The starting design is an 85-residue minibinder set against a cupin domain-containing protein from the Terrabacteria group.

Target sequence: MTQIPEGVQSGWHYHPGEEVGYILAGTVEMHVKGREPVILAAGDGFLIPPRTPHNAKDVGPGTGQMLSVYLVDPTEPVSTLVDERSDEHSAWNG

Starting binder sequence: SRERVLRRMREKAEEAAEEYNRENPDNYISVEVEPVYDKYGELIGATLYIYENGSKTPAFSAKMTSFDKYPGPNVQLSDGPFPFV

In silico complex, binder last:
Amino acid sequence: MTQIPEGVQSGWHYHPGEEVGYILAGTVEMHVKGREPVILAAGDGFLIPPRTPHNAKDVGPGTGQMLSVYLVDPTEPVSTLVDERSDEHSAWNG
Amino acid sequence: SRERVLRRMREKAEEAAEEYNRENPDNYISVEVEPVYDKYGELIGATLYIYENGSKTPAFSAKMTSFDKYPGPNVQLSDGPFPFV
């Protein structure tokens, strides 16, 4: 069972395979590249496609808890951080 | 093998559900993992189903098919604060 402490975010990252999750407790704001952010609460599920940057934020109250399954090749890193904040913010400018 | 990955996915999802259910007696979940085959009968993935409180209609389901994209894919579950997501 995966946990995100209140007010914490995973940071932008991706996985080599699918991630499927189901929120068991708390409230998570899920940001996925190319999509509008969504608020997920207990009873909501999500799927992140392979190699798709995303960021999960616990927006509280309390700790986010979820069942998360990752279909990944064991020879690859499960998570790869994406350093997009400076470029996206600067280049877009509006 | 892909069958072993599927069996382990099922086992780990069931363990997570049991852990949650033990701590939440007024609301419980169950999980099912169903194999996904292509038109030639090859195992290419799995569908995860989540059921709440004895409902026969899934509260959530999602299909994972990337077995075809990765040689020997494996299932990982994270436990504890913030290792993935």
């Amino acid at each position: 069972m995966t946990q995100i402490p209140e007010g914490v975010q995973s940071g932008w990252h991706y996985h080599p395979g699918e991630e499927v999750g189901y929120i068991l407790a708390g409230t998570v704001e899920m940001h996925v590249k190319g999509r509008e952010p969504v608020i997920l609460a207990a009873g909501d599920g999500f799927l992140i496609p392979p190699r798709t940057p995303h960021n999960a934020k616990d927006v509280g109250p309390g700790t986010g808890q979820m069942l998360s399954v990752y279909l990944v090749d064991p020879t690859e890193p499960v998570s790869t951080l994406v350093d997009e904040r400076s470029d996206e913010h600067s280049a877009w400018n509006g | 093998s892909r069958e072993r990955v599927l069996r382990r996915m099922r086992e780990k999802a069931e363990e997570a559900a049991e852990e949650y259910n033990r701590e939440n007696p007024d609301n419980y979940i169950s999980v099912e993992v169903e194999p996904v085959y292509d038109k030639y009968g090859e195992l290419i993935g799995a569908t995860l189903y989540i059921y709440e409180n004895g409902s026969k209609t899934p509260a959530f389901s999602a299909k994972m098919t990337s077995f075809d994209k990765y040689p020997g894919p494996n299932v990982q579950l994270s436990d504890g604060p913030f290792p993935f997501v």

Every structure and every verdict on binding here is computed, not measured.

The binder's first helix and first three strands cover a largely hydrophobic target surface that includes Val20, Tyr22, Leu24 and Val69. The loop after the third strand hydrogen-bonds to target Glu18, the fourth strand pairs with the target's backbone, and the tail reaches target His13 and His54. Each variant is made from the best design so far, called the parent.

Binder Asn74, in the fourth strand, pairs its backbone with target Val72 and touches Pro74. If you tried N74I, what would you anticipate for binding?

Result: A predicted improvement, and this variant becomes the parent. Ile74 pairs with target Tyr70 instead and rests against Tyr70, Val72 and Val78. A branched hydrocarbon probably suits this nonpolar patch better than an amide, favoring a new alignment of the strands.

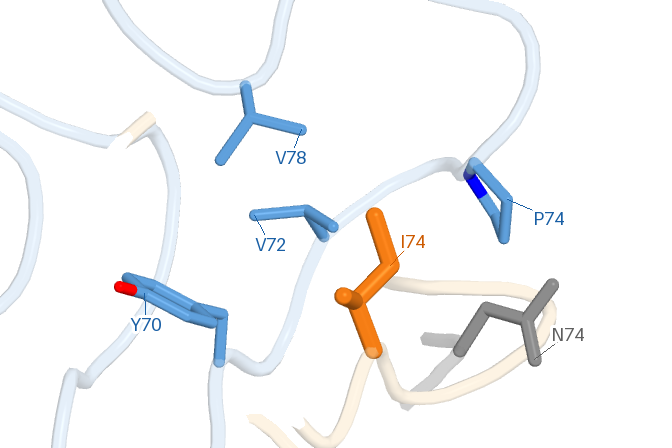
N74I near target Tyr70, Val72, Pro74 and Val78, with the old binder laid onto the new pose, the old side chain gray, the new one orange and target residues blue. Throughout, dashed lines are the polar contacts of just the one model drawn; the text goes by what most predictions agree on, which may be fewer bonds.

Binder Asp68 sits in a loop with no lasting target contact. Could D68K give the binder a tighter hold?

Result: No, the predicted hold is looser. Lys68 finds no steady partner either, but the pose shifts and binder Tyr70 loses target Pro16 and Gly17. The charge reversal may act indirectly, by unsettling the loop.

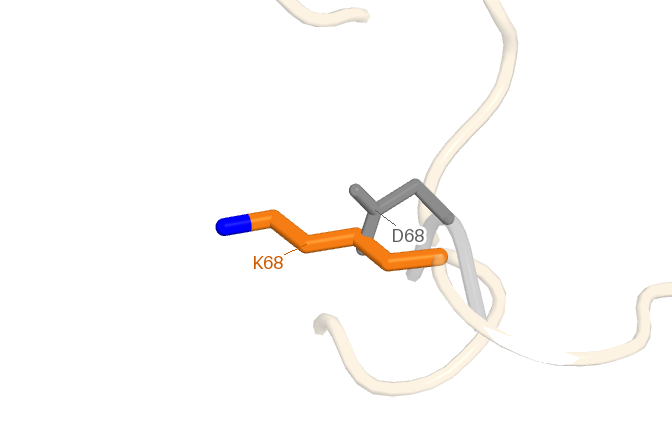
D68K, with no target residue close enough to draw.

Binder Ile29, in the first strand, leans on target Leu24. Is I29V tolerated without loss of affinity?

Result: No, predicted affinity falls sharply. Val29 still touches target Leu24, while binder Ser78 loses its backbone pairing with target Met66. The missing methyl group may matter for packing, though the contacts do not readily explain so large a loss.

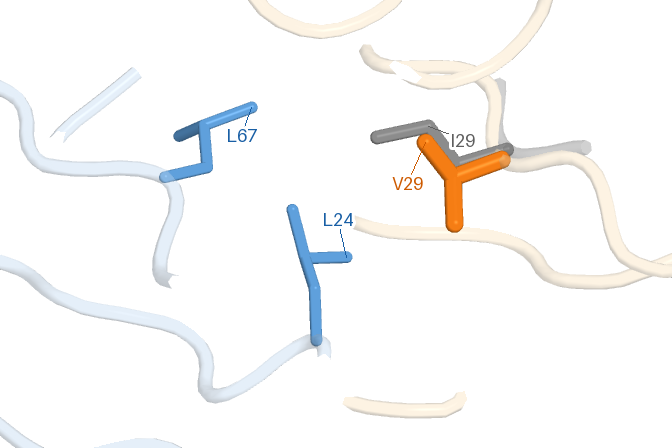
I29V beside target Leu24 and Leu67.

Binder Phe60, in the third strand, lies against target Val20, Tyr22, Gly45 and Phe46. Would F60P be preferred over the parent for engaging the target?

Result: No, the parent is predicted to bind far better. The variant cannot be placed reliably on the target. Proline removes both a broad aromatic surface and a backbone hydrogen-bond donor, so the packing and the strand may suffer together.

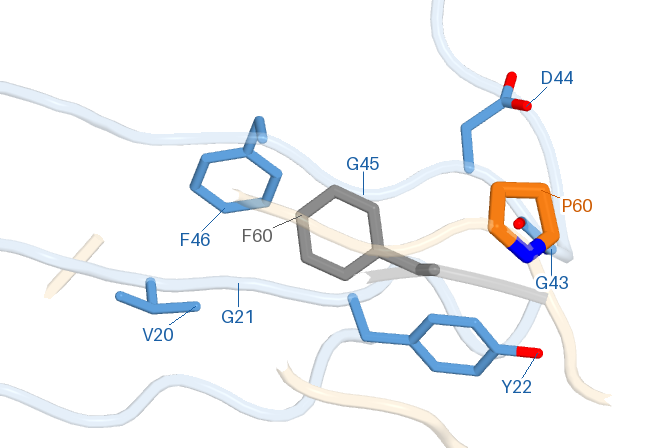
F60P with target Val20, Tyr22, Gly45 and Phe46.

Binder Ala62, on the same strand, touches target Val20. If we swap in A62L, does the binder hold on any differently?

Result: Yes, it is predicted to lose much of its hold. Leu62 reaches target Val20 and Leu47, but binder Ala59 loses target Tyr22 and binder Phe60 loses target Phe46. The extra bulk seems to pry its neighbors away.

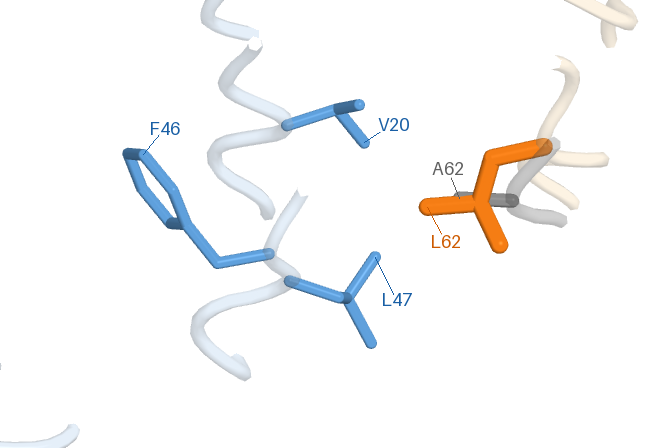
A62L near target Val20, Phe46 and Leu47.

Binder Asp79, in the fourth strand, hydrogen-bonds to target Gln65. Does D79L reduce how well the binder holds on?

Result: Yes, the computed hold is reduced. Leu79 still touches target Gln65, but its side chain cannot hydrogen-bond to it, probably a poor trade beside a polar amide.

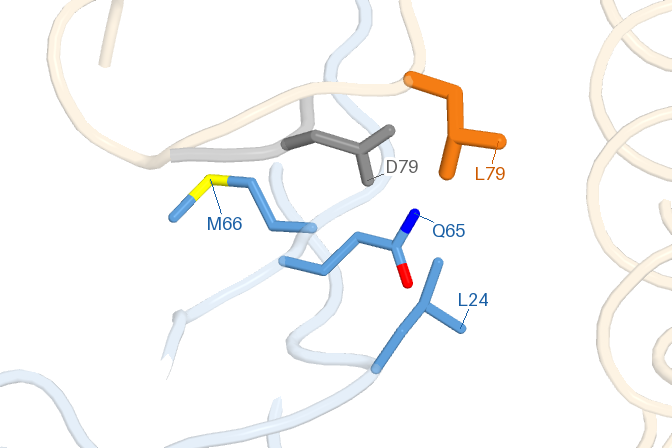
D79L near target Leu24, Gln65 and Met66, with the old binder laid onto the new pose.

Binder Pro83, in the tail, rests on target Ser10. What would you expect P83L to do to binding?

Result: A large predicted decline. Leu83 makes no consistent target contact, the pose moves, and binder Tyr70 loses target Gly17, Leu71 and Val72. Proline's rigid ring may help keep the tail in a shape that fits.

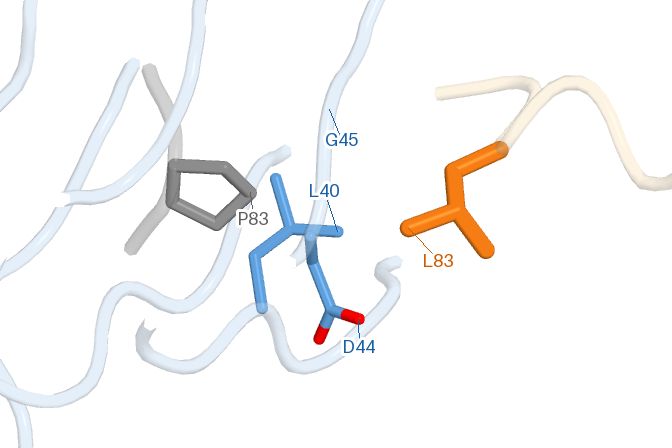
P83L with target Leu40, Asp44 and Gly45, the old binder overlaid on the new pose.

Binder Tyr20, in the first helix, contacts target Leu24 and Gln65. Could Y20Q tighten the hold?

Result: No, the modelled hold is much looser. Gln20 touches target Met1 and Leu24 but not Gln65, and binder Met9 and Met64 both lose target Val69. A flexible amide probably cannot brace this region as the aromatic ring does.

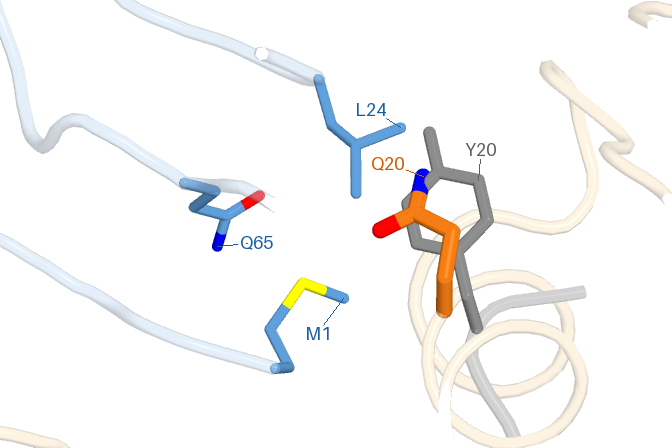
Y20Q beside target Met1, Leu24 and Gln65.

Binder Lys63, in the third strand, only grazes target Glu18 and Leu47. Is K63E tolerated without loss of affinity?

Result: Yes, predicted affinity is essentially unchanged, and the parent stays. Glu63 grazes the same residues, which suggests that this side chain is too little engaged for its charge to matter.

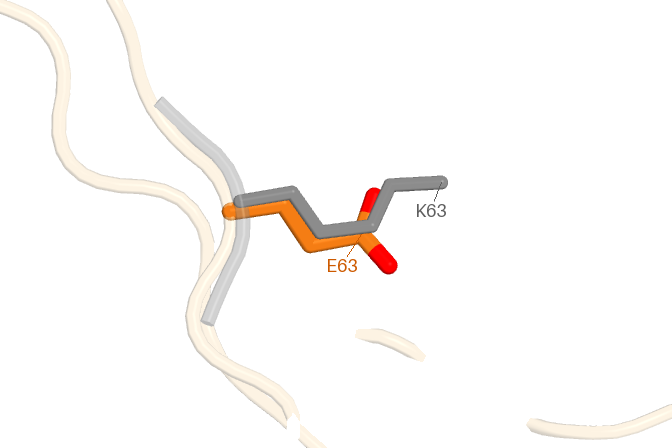
K63E, with no target residue near enough to show.

Binder Phe84, in the tail, lies against target Tyr70. Would F84W be preferred over the parent?

Result: No, neither is predicted to bind better, so Phe84 stays. Trp84 keeps that contact, adds a backbone hydrogen bond to target Tyr70 and reaches Val78 and Ser79. Either ring appears to fit, and the added contacts bring no clear gain.

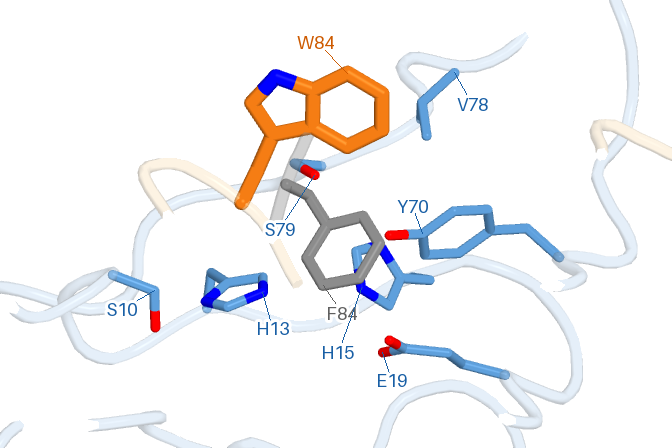
F84W among target His13, His15, Tyr70, Val78 and Ser79.

Binder Pro81, also in the tail, touches target Val8. If we swap in P81A, does the hold change?

Result: Not really; the predicted hold is as before, and the parent is kept. Ala81 still touches target Val8, so a small nonpolar side chain seems sufficient.

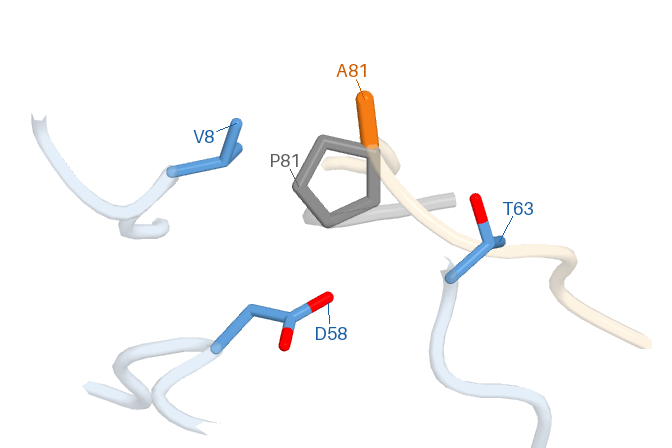
P81A near target Val8, Asp58 and Thr63.

Binder Ser66, in the loop after the third strand, hydrogen-bonds to target Glu18 through both backbone and side chain. Does S66T weaken the hold?

Result: Yes, the predicted hold is weaker. Thr66 keeps those bonds and presses against target Glu18, but binder Tyr70 loses target Pro16 and Gly17. The added methyl group may crowd a closely fitted loop.

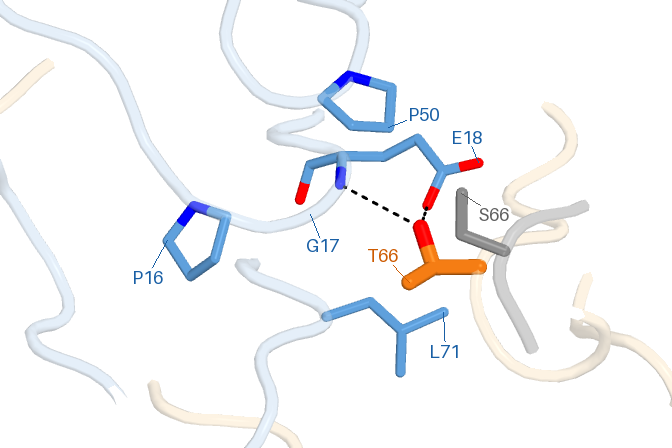
S66T with target Pro16, Gly17, Glu18, Pro50 and Leu71.

Binder Met9, in the first helix, nestles against target Val69 and Leu71. If you tried M9E, what would you anticipate?

Result: A decline in predicted binding. Glu9 touches target Tyr70 and hydrogen-bonds to its backbone. In the shifted pose, binder Arg2 gains a salt bridge to target Asp73, but binder Ile29, Ala59 and Phe60 each lose a contact. A charge probably sits poorly on the hydrophobic patch that methionine covers.

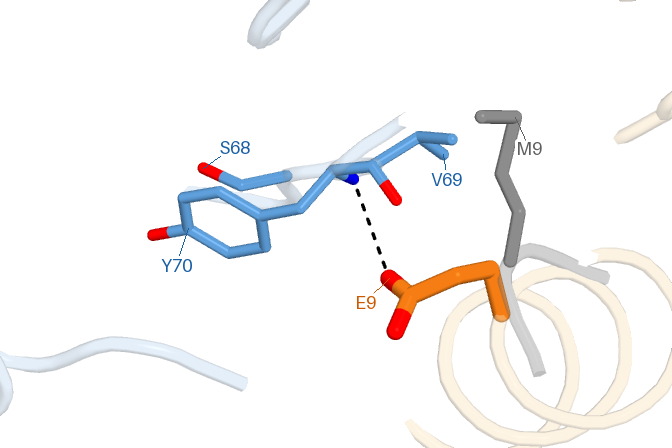
M9E near target Ser68, Val69 and Tyr70, with the old binder laid onto the new pose.

Binder Phe82, in the tail, rests on target Ser10. Could F82M give a tighter hold?

Result: No, the computed hold stays similar, and the substitution is not kept. Met82 only brushes target Ser10, suggesting that this contact contributes little.

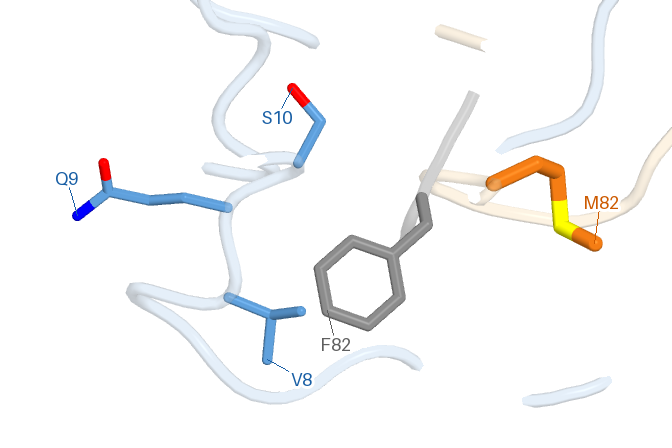
F82M beside target Val8, Gln9 and Ser10.

Back in the third strand, binder Phe60 spans target Val20, Tyr22, Gly45 and Phe46. Is F60V tolerated without loss of affinity?

Result: No, much of the predicted affinity is lost. Val60 reaches only target Tyr22, and nearby packing rearranges. Valine suits a strand well, so this result and F60P together point to the large aromatic side chain as the likely need.

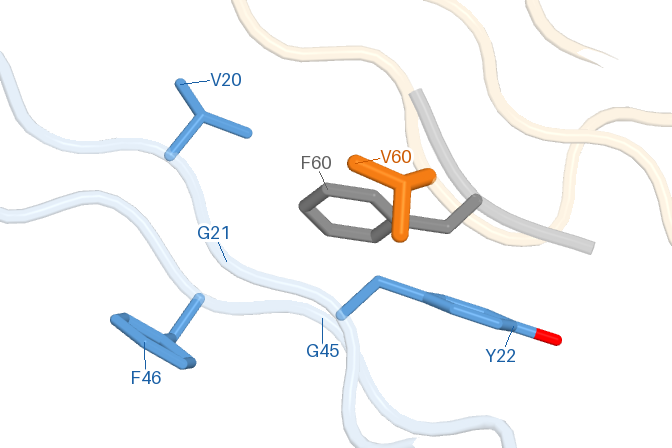
F60V with target Val20, Gly21, Tyr22, Gly45 and Phe46.

Binder Val75, in the fourth strand, sits against target Val69. Would V75L engage the target better than the parent?

Result: No, the parent is expected to bind far better. Leu75 merely skims target Val69 and Tyr70, the pose shifts, and binder Ile74 loses its backbone pairing with target Tyr70. Valine's compact, beta-branched shape probably keeps the strands aligned better.

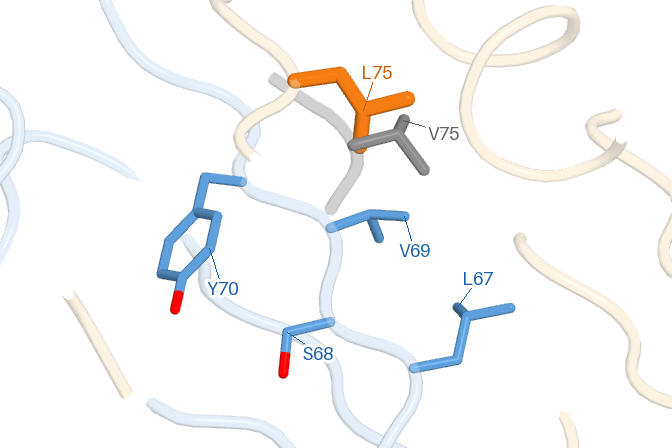
V75L near target Leu67, Ser68, Val69 and Tyr70.

Binder Pro73, on the same strand, lightly brushes target Tyr70 and Leu71. If we swap in P73V, does the binder hold on any differently?

Result: Yes, it is predicted to hold on better, and this variant becomes the parent. Val73 only grazes target Val69 through Val72, but binder Tyr70 gains target Asp73, and binder Ser78 adds a hydrogen bond to the backbone of target Met66. The benefit likely comes from a more regular strand once proline is gone.

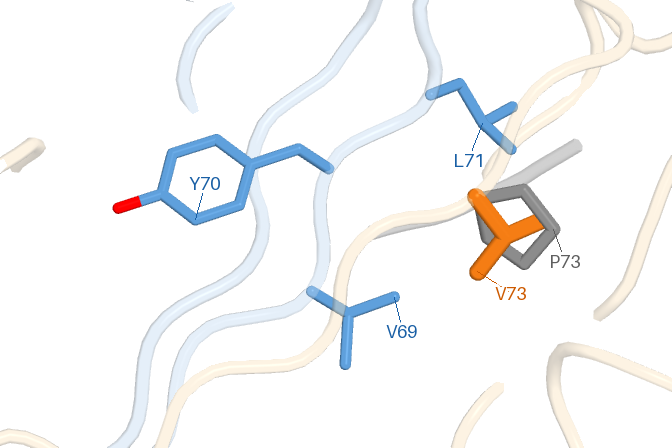
P73V beside target Val69, Tyr70 and Leu71.

Binder Gln76, further along that strand, pairs its backbone with target Ser68. Does Q76N reduce the hold?

Result: No, the predicted hold is about the same, and the parent stays. Asn76 keeps the backbone pairing, which apparently tolerates the shorter side chain.

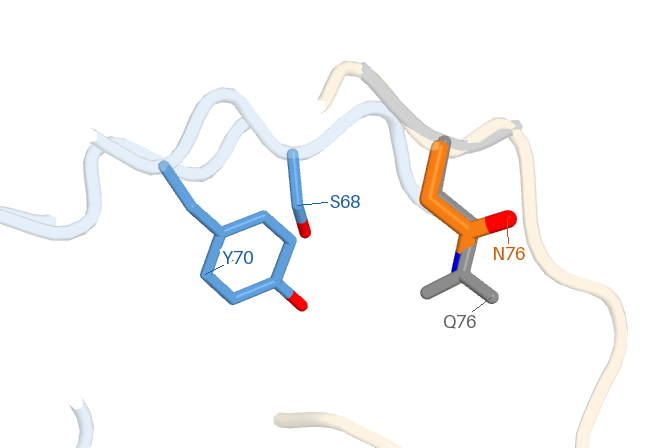
Q76N near target Ser68 and Tyr70.

The best design overall is N74I+P73V. It is predicted to bind far better than the starting design, with a confidently modelled interface.

Final binder sequence: SRERVLRRMREKAEEAAEEYNRENPDNYISVEVEPVYDKYGELIGATLYIYENGSKTPAFSAKMTSFDKYPGVIVQLSDGPFPFV

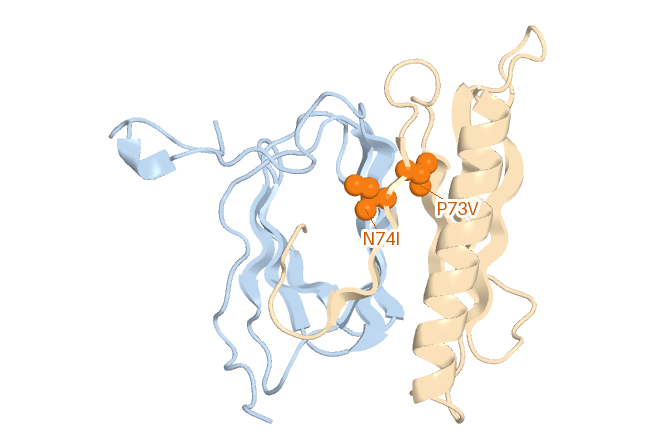
The whole final complex, with the target pale blue, the binder pale orange and the side chains of N74I+P73V as orange spheres.

The predictions favor a binder whose fourth strand pairs along the target's backbone from Met66 to Val72. Beta-branched hydrophobic residues suit that strand: binder Val73 probably for its shape, Ile74 against target Tyr70, Val72 and Val78, and Val75 against target Val69.

On the neighboring surface, they favor aromatic rings at binder Phe60 and Tyr20, nonpolar side chains at Met9 and Ile29, and a small one at Ala62. Polar partners are preferred where binder Ser66 meets target Glu18 and binder Asp79 meets target Gln65. Binder Asp68 and Pro83 also seem worth keeping despite little direct contact, while positions 63, 76, 81, 82 and 84 each tolerate the one substitution tried.

The predictions argue against shrinking the side chains that cover target Val20, Tyr22 and Leu24, placing a charge at binder position 9, or adding bulk at binder positions 62, 66 and 75, where a larger side chain costs its neighbors their contacts.